User: The target is a MarR family EPS-associated transcriptional regulator from Betaproteobacteria.

Target sequence: MAYCVQSLNAGAALDSISAEETHLRVLRLIEVNPEMSQRELAEALGVSLGKTNYCLKALLDRGLIKVQNFRNSKNKAAYAYYLTPEGMRRKAGLTAGFLKRKIAEYQLLKREIELLKAEAGRMTDTET

Starting nanobody, numbered sequentially: EVQLVESGGGLVQAGGSLRLSCVASGISINGLSFAWYRQPPGNERDWVATIVFDETNYADSVKGRFTVSRDNAKNTLYLQMNSLEPEDTATYYCWDKEFEIWGQGTLVTVSS

A model of the two together, with the target as the first chain:
Amino acid sequence: MAYCVQSLNAGAALDSISAEETHLRVLRLIEVNPEMSQRELAEALGVSLGKTNYCLKALLDRGLIKVQNFRNSKNKAAYAYYLTPEGMRRKAGLTAGFLKRKIAEYQLLKREIELLKAEAGRMTDTET
Amino acid sequence: EVQLVESGGGLVQAGGSLRLSCVASGISINGLSFAWYRQPPGNERDWVATIVFDETNYADSVKGRFTVSRDNAKNTLYLQMNSLEPEDTATYYCWDKEFEIWGQGTLVTVSS
Repeated sequence: MAYCVQSLNAGAALDSISAEETHLRVLRLIEVNPEMSQRELAEALGVSLGKTNYCLKALLDRGLIKVQNFRNSKNKAAYAYYLTPEGMRRKAGLTAGFLKRKIAEYQLLKREIELLKAEAGRMTDTET
Repeated sequence: EVQLVESGGGLVQAGGSLRLSCVASGISINGLSFAWYRQPPGNERDWVATIVFDETNYADSVKGRFTVSRDNAKNTLYLQMNSLEPEDTATYYCWDKEFEIWGQGTLVTVSS
């Protein structure tokens, strides 16, 4: 079994981050647009209907969202998704986690830019 | 090309039962939102029942008498109608929320 440690770790980390990011984006969309169809959610997320369905099912099974059907609705869409209190707490936790990750990425990028500026400055000094 | 085809309608005496079927093609029904509607003669189409995932809901006029379900292996939705009344006489339609597709309908006539 020949696995690249970098590729394996990067792939696993990306899959985990992608899943949590998808959950956060779904929770945000539902909070603002509770009556969206699964197809409309998929379009807004830029993912397949199947992935959207799987994510919604996972959130429902974990008690983070619920489906509330409209009684006596004349609308063809007779249901809505709502965040539970646990769903609201999870959304807040995911937001905080992503903020922390984005700050770390910013700091790393900032350091890389400073290294490139220093290198460019040395090249300019060499010409002088 | 999503298609929905209803069947199982017919003539039934008041108090009787029928099971309608809605066979889907071009889409997997698993977890998706589907509804049953009915159109009584000379009237507007009325909502009857909805199913999404395992969640179901019913119009007050049919609650306790009608049950919606799905069979993922057959890609088929069902409407079990019990204790039928003459007021249930209508053309019954299956509807898919994701693509907003209607079936052609199946006529149910309940005689007194």

Advisor: All structures and effects on binding here are computed predictions, not measurements.

User: What does Leu32Phe/Glu98Asp do to the nanobody?

Advisor: Leu32 in CDR1 rests against target Gln38 and Leu49, while Glu98 in CDR3 hydrogen-bonds to the target backbone at Gln38 and Arg39. In silico, this design underperforms the starting nanobody, which remains the reference. Asp98 keeps those bonds and Phe32 also reaches target Asn53, but binder Asp54 loses its salt bridge to target Lys57. Either replacement could be responsible.

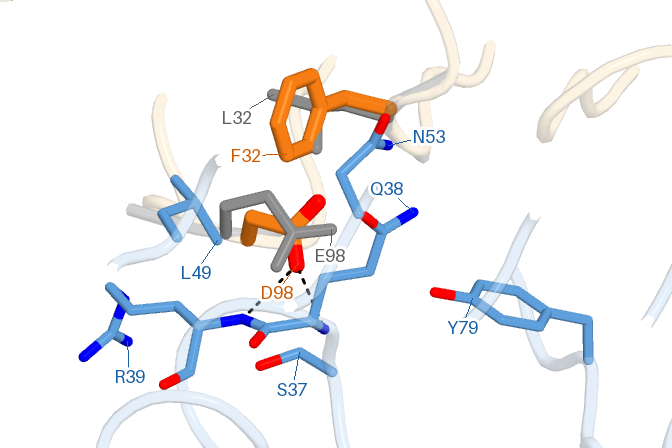
Leu32Phe/Glu98Asp, with old side chains gray, new ones orange, and target residues including Gln38, Arg39 and Leu49 blue. Each close-up shows one of several predicted models, with close polar atoms joined by dashes; the description keeps to bonds found in a majority of the models.

User: And Glu98Phe alone?

Advisor: An aromatic ring replaces the carboxylate that bonds to the target backbone. This is predicted to impair binding severely, and the nanobody cannot be placed reliably. Target Gln38 and Arg39 appear to begin a helix, where exposed backbone NH groups would suit an acid far better than a ring.

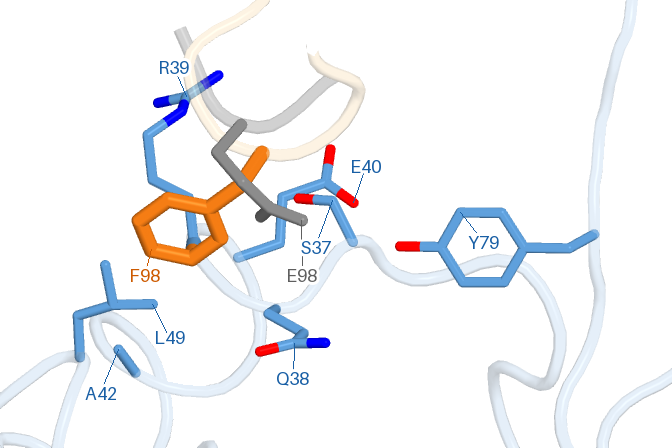
Glu98Phe beside target Gln38 and Arg39.

User: What about Leu32Val/Glu98Lys?

Advisor: This shortens the side chain touching target Gln38 and Leu49 and reverses the charge facing the helix. The design underperforms badly in silico, with no dependable structure. Lysine probably suits those NH groups poorly, though valine's share is unknown.

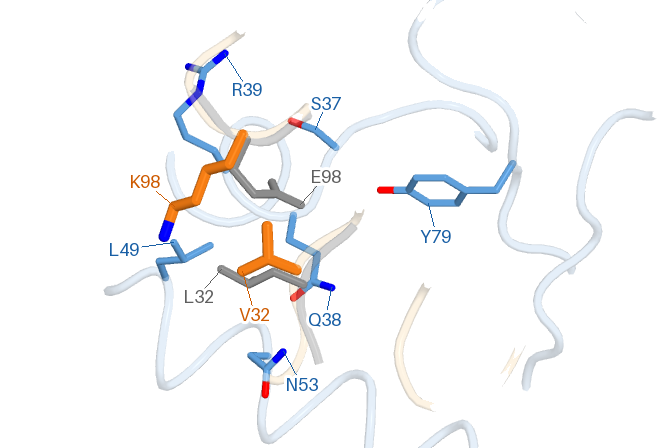
Leu32Val/Glu98Lys laid onto the reference pose, near target Gln38, Arg39 and Leu49.

User: How does Phe53Ile/Glu98Lys fare?

Advisor: Phe53 in CDR2 nestles among target Gln38, Asn53, Leu56, Lys57 and Leu60, and Glu98 holds the target backbone. Replacing both is predicted to impair binding greatly. The pose is uncertain, and the accompanying lysine obscures what losing the ring costs.

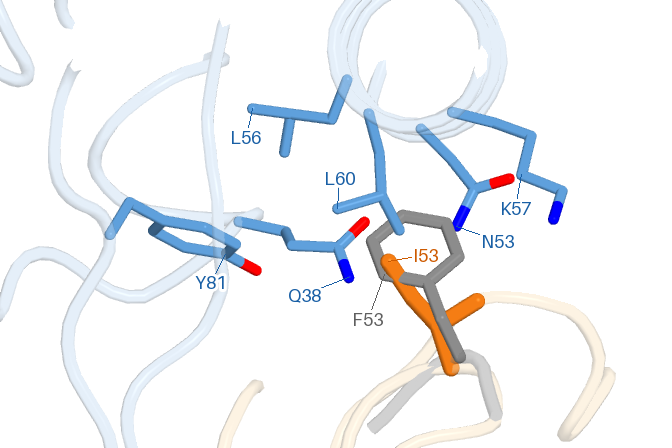
Phe53Ile laid onto the reference pose, near target Leu56, Lys57 and Leu60.

User: And Phe53Gly/Asp54Glu?

Advisor: This removes that same ring and lengthens the acid paired with target Lys57. In silico it underperforms by a wide margin, leaving no trustworthy contacts. Glycine plausibly leaves the helical patch uncovered and loosens the loop, but the longer acid may contribute.

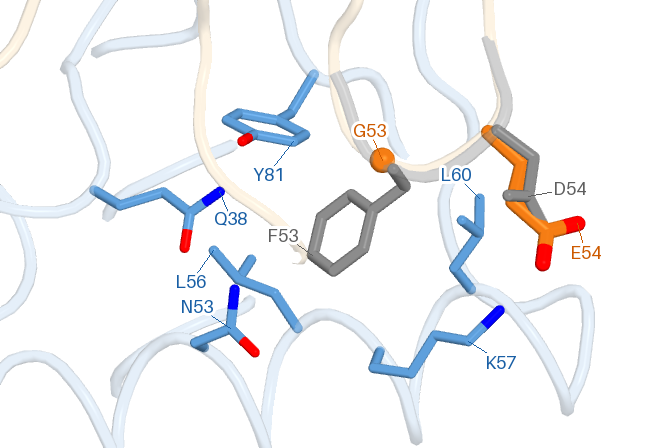
Phe53Gly/Asp54Glu laid onto the reference pose, near target Leu56, Lys57 and Leu60.

User: What happens with Glu98Ala?

Advisor: The side chain bonding to target Gln38 and Arg39 shrinks to a methyl group. That is predicted to impair binding sharply, and no reliable pose emerges. Since small alanine and bulky phenylalanine fare alike, the missing carboxylate is the likely cause.

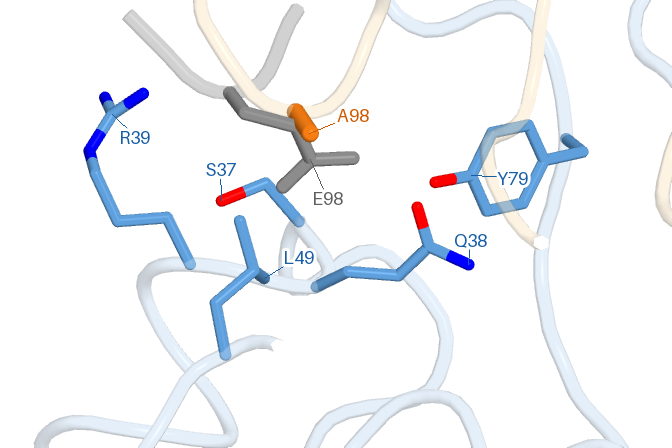
Glu98Ala beside target Gln38 and Arg39.

User: What about Ser33Ala/Asn57Gln?

Advisor: Ser33 in CDR1 touches target Tyr79, and Asn57 in CDR2 touches target Asn69. The design roughly matches the reference in silico and is not carried forward. Both contacts persist, suggesting that neither the serine hydroxyl nor the amide's exact reach is crucial.

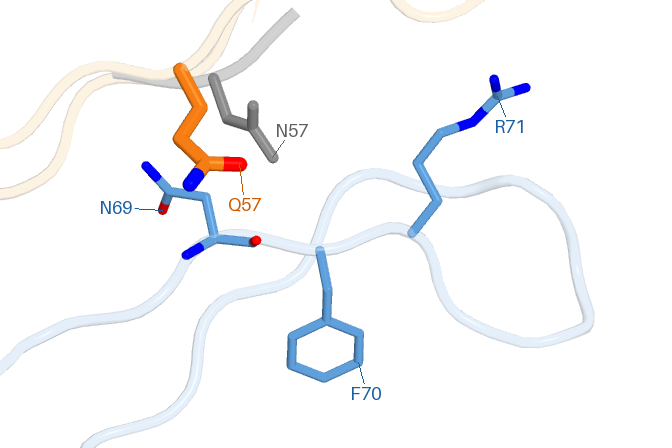
Asn57Gln near target Asn69, Phe70 and Arg71.

User: And Phe99Pro?

Advisor: Phe99 in CDR3 lies against target Arg39. Proline is predicted to impair binding. It only grazes that arginine, and binder Glu98 loses its hold on target Gln38, although binder Glu55 gains a backbone hydrogen bond to target Asn69. Proline probably both removes useful surface and distorts the loop.

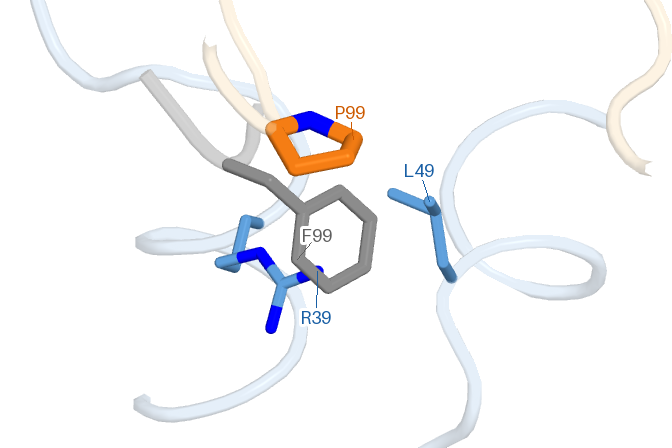
Phe99Pro beside target Arg39 and Leu49.

User: How does Asn30Ser/Thr50Met fare?

Advisor: Asn30 in CDR1 hardly reaches target Asn53, and Thr50 in CDR2 only skims target Asn69, Ala78 and Tyr79. The design outperforms the reference in silico and takes its place. Ser30's backbone hydrogen-bonds to target Asn53, while Met50 settles against target Asn69, Phe70 and Ala77. Binder Tyr37, Glu55 and Glu98 gain hydrogen bonds to target Ala77, Asn69 and Tyr79, respectively. Methionine may fill space that threonine cannot, though neither replacement is tested alone.

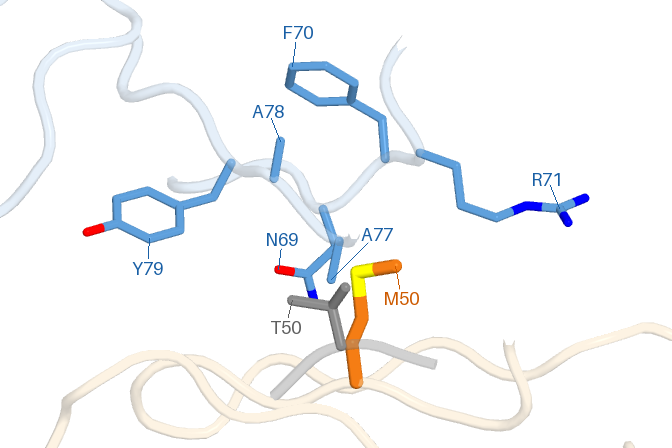
Thr50Met among target Asn69, Phe70 and Ala77.

User: What does Glu55Gln/Glu98Gln do?

Advisor: Glu55 in CDR2 contacts target Val67 and Asn69, while Glu98 now bonds to target Gln38, Arg39 and Tyr79. Neutralizing both is predicted to impair binding. Gln55 merely brushes Val67, and Gln98 retains only its own backbone's bond to Arg39. An amide seems an incomplete substitute for the acid at one or both positions.

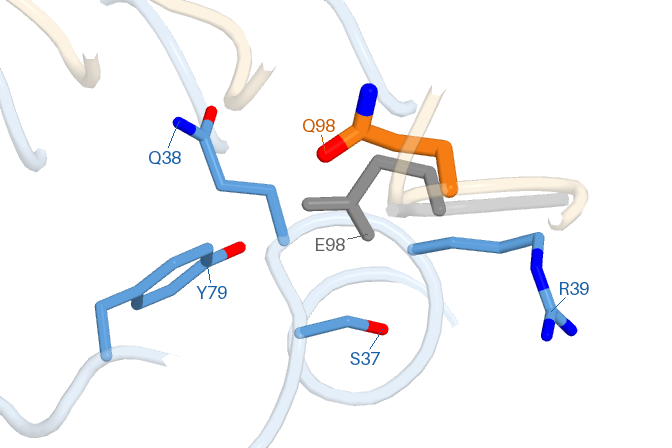
Glu98Gln near target Gln38, Arg39 and Tyr79.

User: And Phe53Tyr/Glu98Gly?

Advisor: The ring against target Leu56 and Leu60 gains a hydroxyl, and the acid at the helix start disappears. This design underperforms heavily in silico, with its placement unresolved. Losing Glu98 could be enough to explain that, so tyrosine's effect stays open.

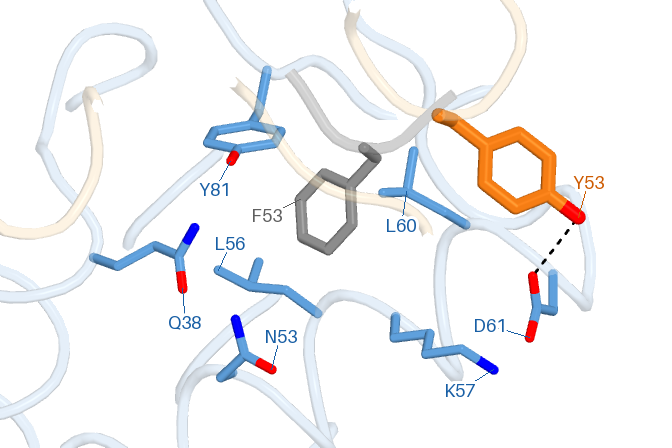
Phe53Tyr near target Leu56, Lys57 and Leu60.

User: What about Glu98Leu/Phe99Tyr?

Advisor: Glu98 anchors CDR3 to the target backbone, and Phe99 now touches target Arg39 and Leu49. The pair is predicted to impair binding strongly, and the new contacts are uncertain. Leucine's side chain cannot accept hydrogen bonds, which probably masks any effect of tyrosine.

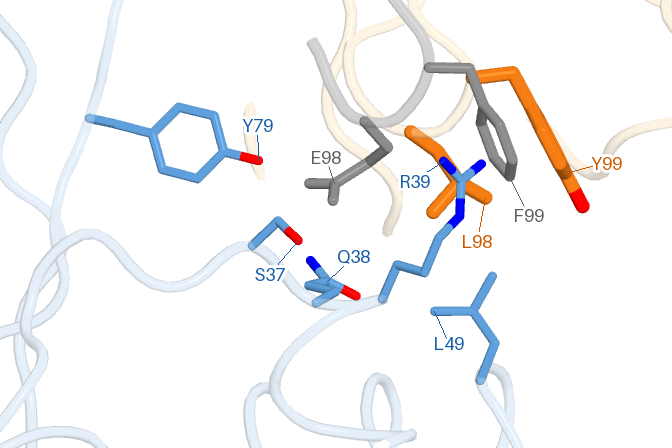
Glu98Leu/Phe99Tyr beside target Gln38, Arg39 and Leu49.

User: How does Thr56Leu/Asn57Ser fare?

Advisor: In CDR2, Asn57 rests on target Asn69, which Thr56 scarcely reaches. These replacements are predicted to improve binding, and join Ser30 and Met50 in the reference. Both new residues only graze Asn69, and binder Asp54 loses its salt bridge, so the contacts do not explain the gain.

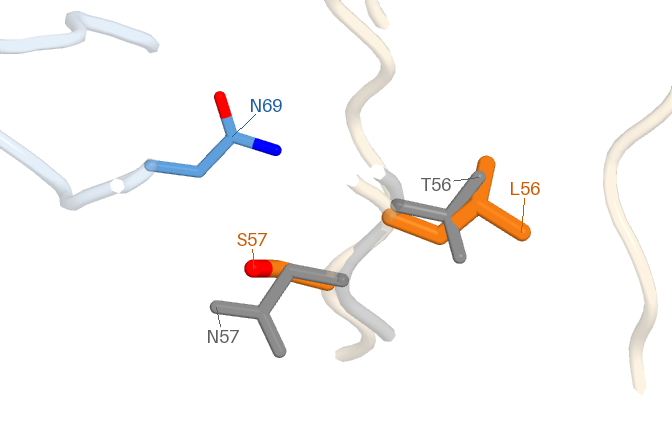
Thr56Leu/Asn57Ser near target Asn69.

User: And Ser33Gly/Glu98Arg?

Advisor: Both original residues contact target Tyr79, with Glu98 also holding the helix start. In silico, the design underperforms drastically and has no credible pose. A positive charge likely suits that site poorly, as with lysine, though glycine may add to the loss.

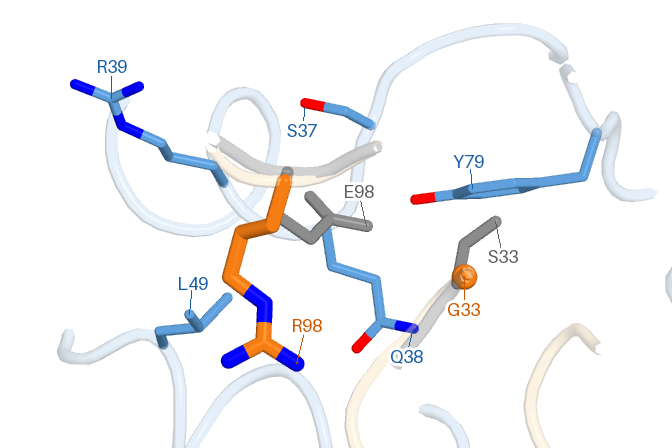
Ser33Gly/Glu98Arg laid onto the reference pose, near target Gln38, Arg39 and Tyr79.

User: What happens with Val52Leu/Lys97Arg?

Advisor: Val52 in CDR2 sits against target Val67 and Tyr79, while Lys97 in CDR3 lightly touches target Ala77 and Tyr79. The design underperforms in silico. Leu52 additionally reaches target Tyr81, Arg97 makes only glancing contacts, and binder Asp54 regains its salt bridge. However, binder Met50, Glu55 and Phe99 lose interactions with target Phe70, Asn69 and Leu49, respectively. Either larger side chain might shift the fit.

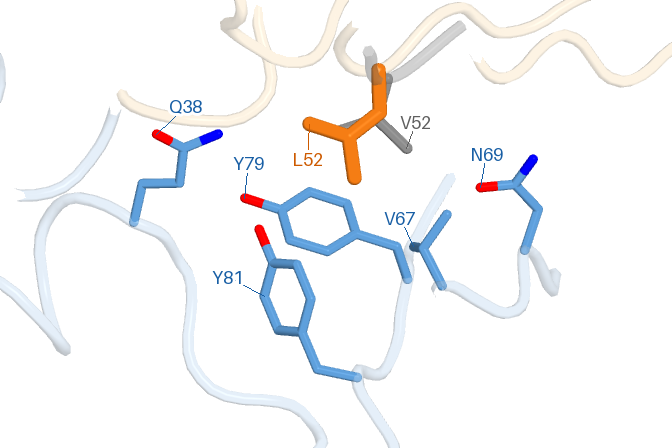
Val52Leu among target Val67, Tyr79 and Tyr81.

User: And Val52Ile?

Advisor: This adds one carbon to the side chain against target Val67 and Tyr79. It is predicted to improve binding and enters the reference. Ile52 keeps the same partners, and binder Ser30 recovers its backbone bond to target Asn53, which had lapsed. Isoleucine may fill the hydrophobic space more snugly while preserving valine's beta branch, which leucine lacks.

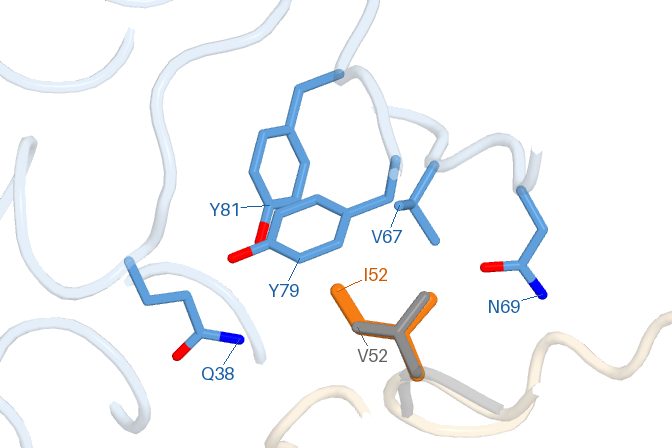
Val52Ile among target Val67, Tyr79 and Tyr81.

User: What about Ser33Asn/Lys97Arg?

Advisor: Ser33 and Lys97 both lean on target Tyr79 in the reference. The design underperforms greatly in silico. Asn33 hydrogen-bonds to target Tyr81, and Arg97 to the target backbone at Glu35, Met36 and Tyr79. Meanwhile, binder Met50 trades target Phe70 and Ala77 for Tyr79, and binder Glu55 loses its bond to target Asn69. Both Arg97 designs disturb these strand contacts, which may outweigh the new bonds, but arginine is never tested alone.

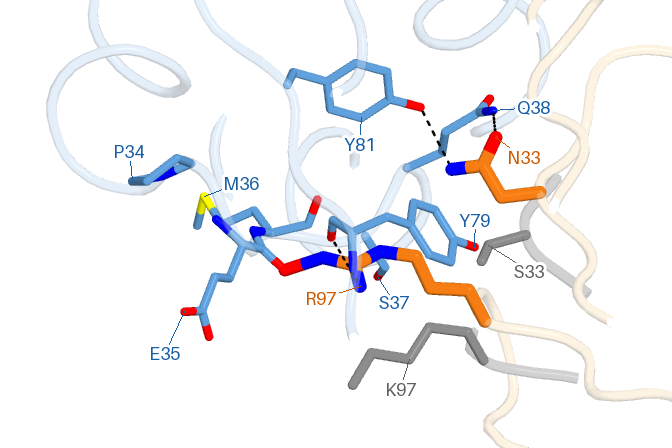
Ser33Asn/Lys97Arg near target Glu35, Met36, Tyr79 and Tyr81.

User: Which design is best overall?

Advisor: Asn30Ser/Thr50Met/Val52Ile/Thr56Leu/Asn57Ser far outperforms the starting nanobody in silico, with moderate confidence in its modelled interface.

Its sequence is: EVQLVESGGGLVQAGGSLRLSCVASGISISGLSFAWYRQPPGNERDWVAMIIFDELSYADSVKGRFTVSRDNAKNTLYLQMNSLEPEDTATYYCWDKEFEIWGQGTLVTVSS

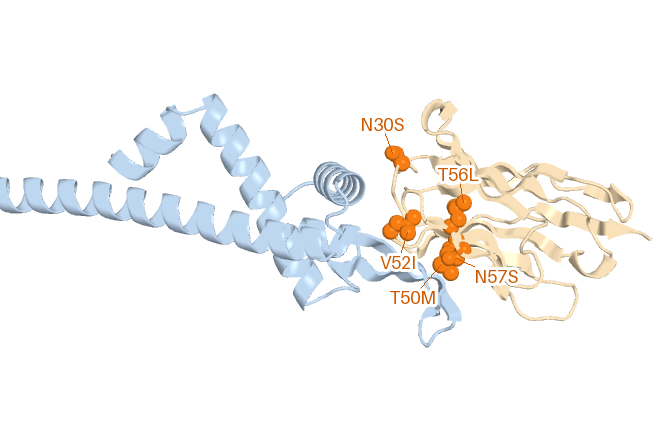
The final complex, with the target pale blue, the binder pale orange and the replaced side chains as orange spheres.

User: What does this target want from a binder?

Advisor: Above all, the predictions favor glutamate at binder position 98, bonding to the target backbone at Gln38 and Arg39. Every design replacing it underperforms in silico, although those with aspartate or glutamine lose less. On the target's helices, the favored binder keeps hydrophobic Leu32, Phe53 and Phe99, with Asp54 opposite target Lys57, though that salt bridge appears dispensable.

Against the target's strands, the predictions favor beta-branched Ile52 and a small residue at binder position 33. Long, flexible Met50 with Ser30, and Leu56 with Ser57, are supported only as pairs.

They argue against proline at binder position 99 and, less certainly, against removing the Phe53 ring or placing arginine at 97. Extra hydrogen bonds do not appear to pay when they displace existing packing.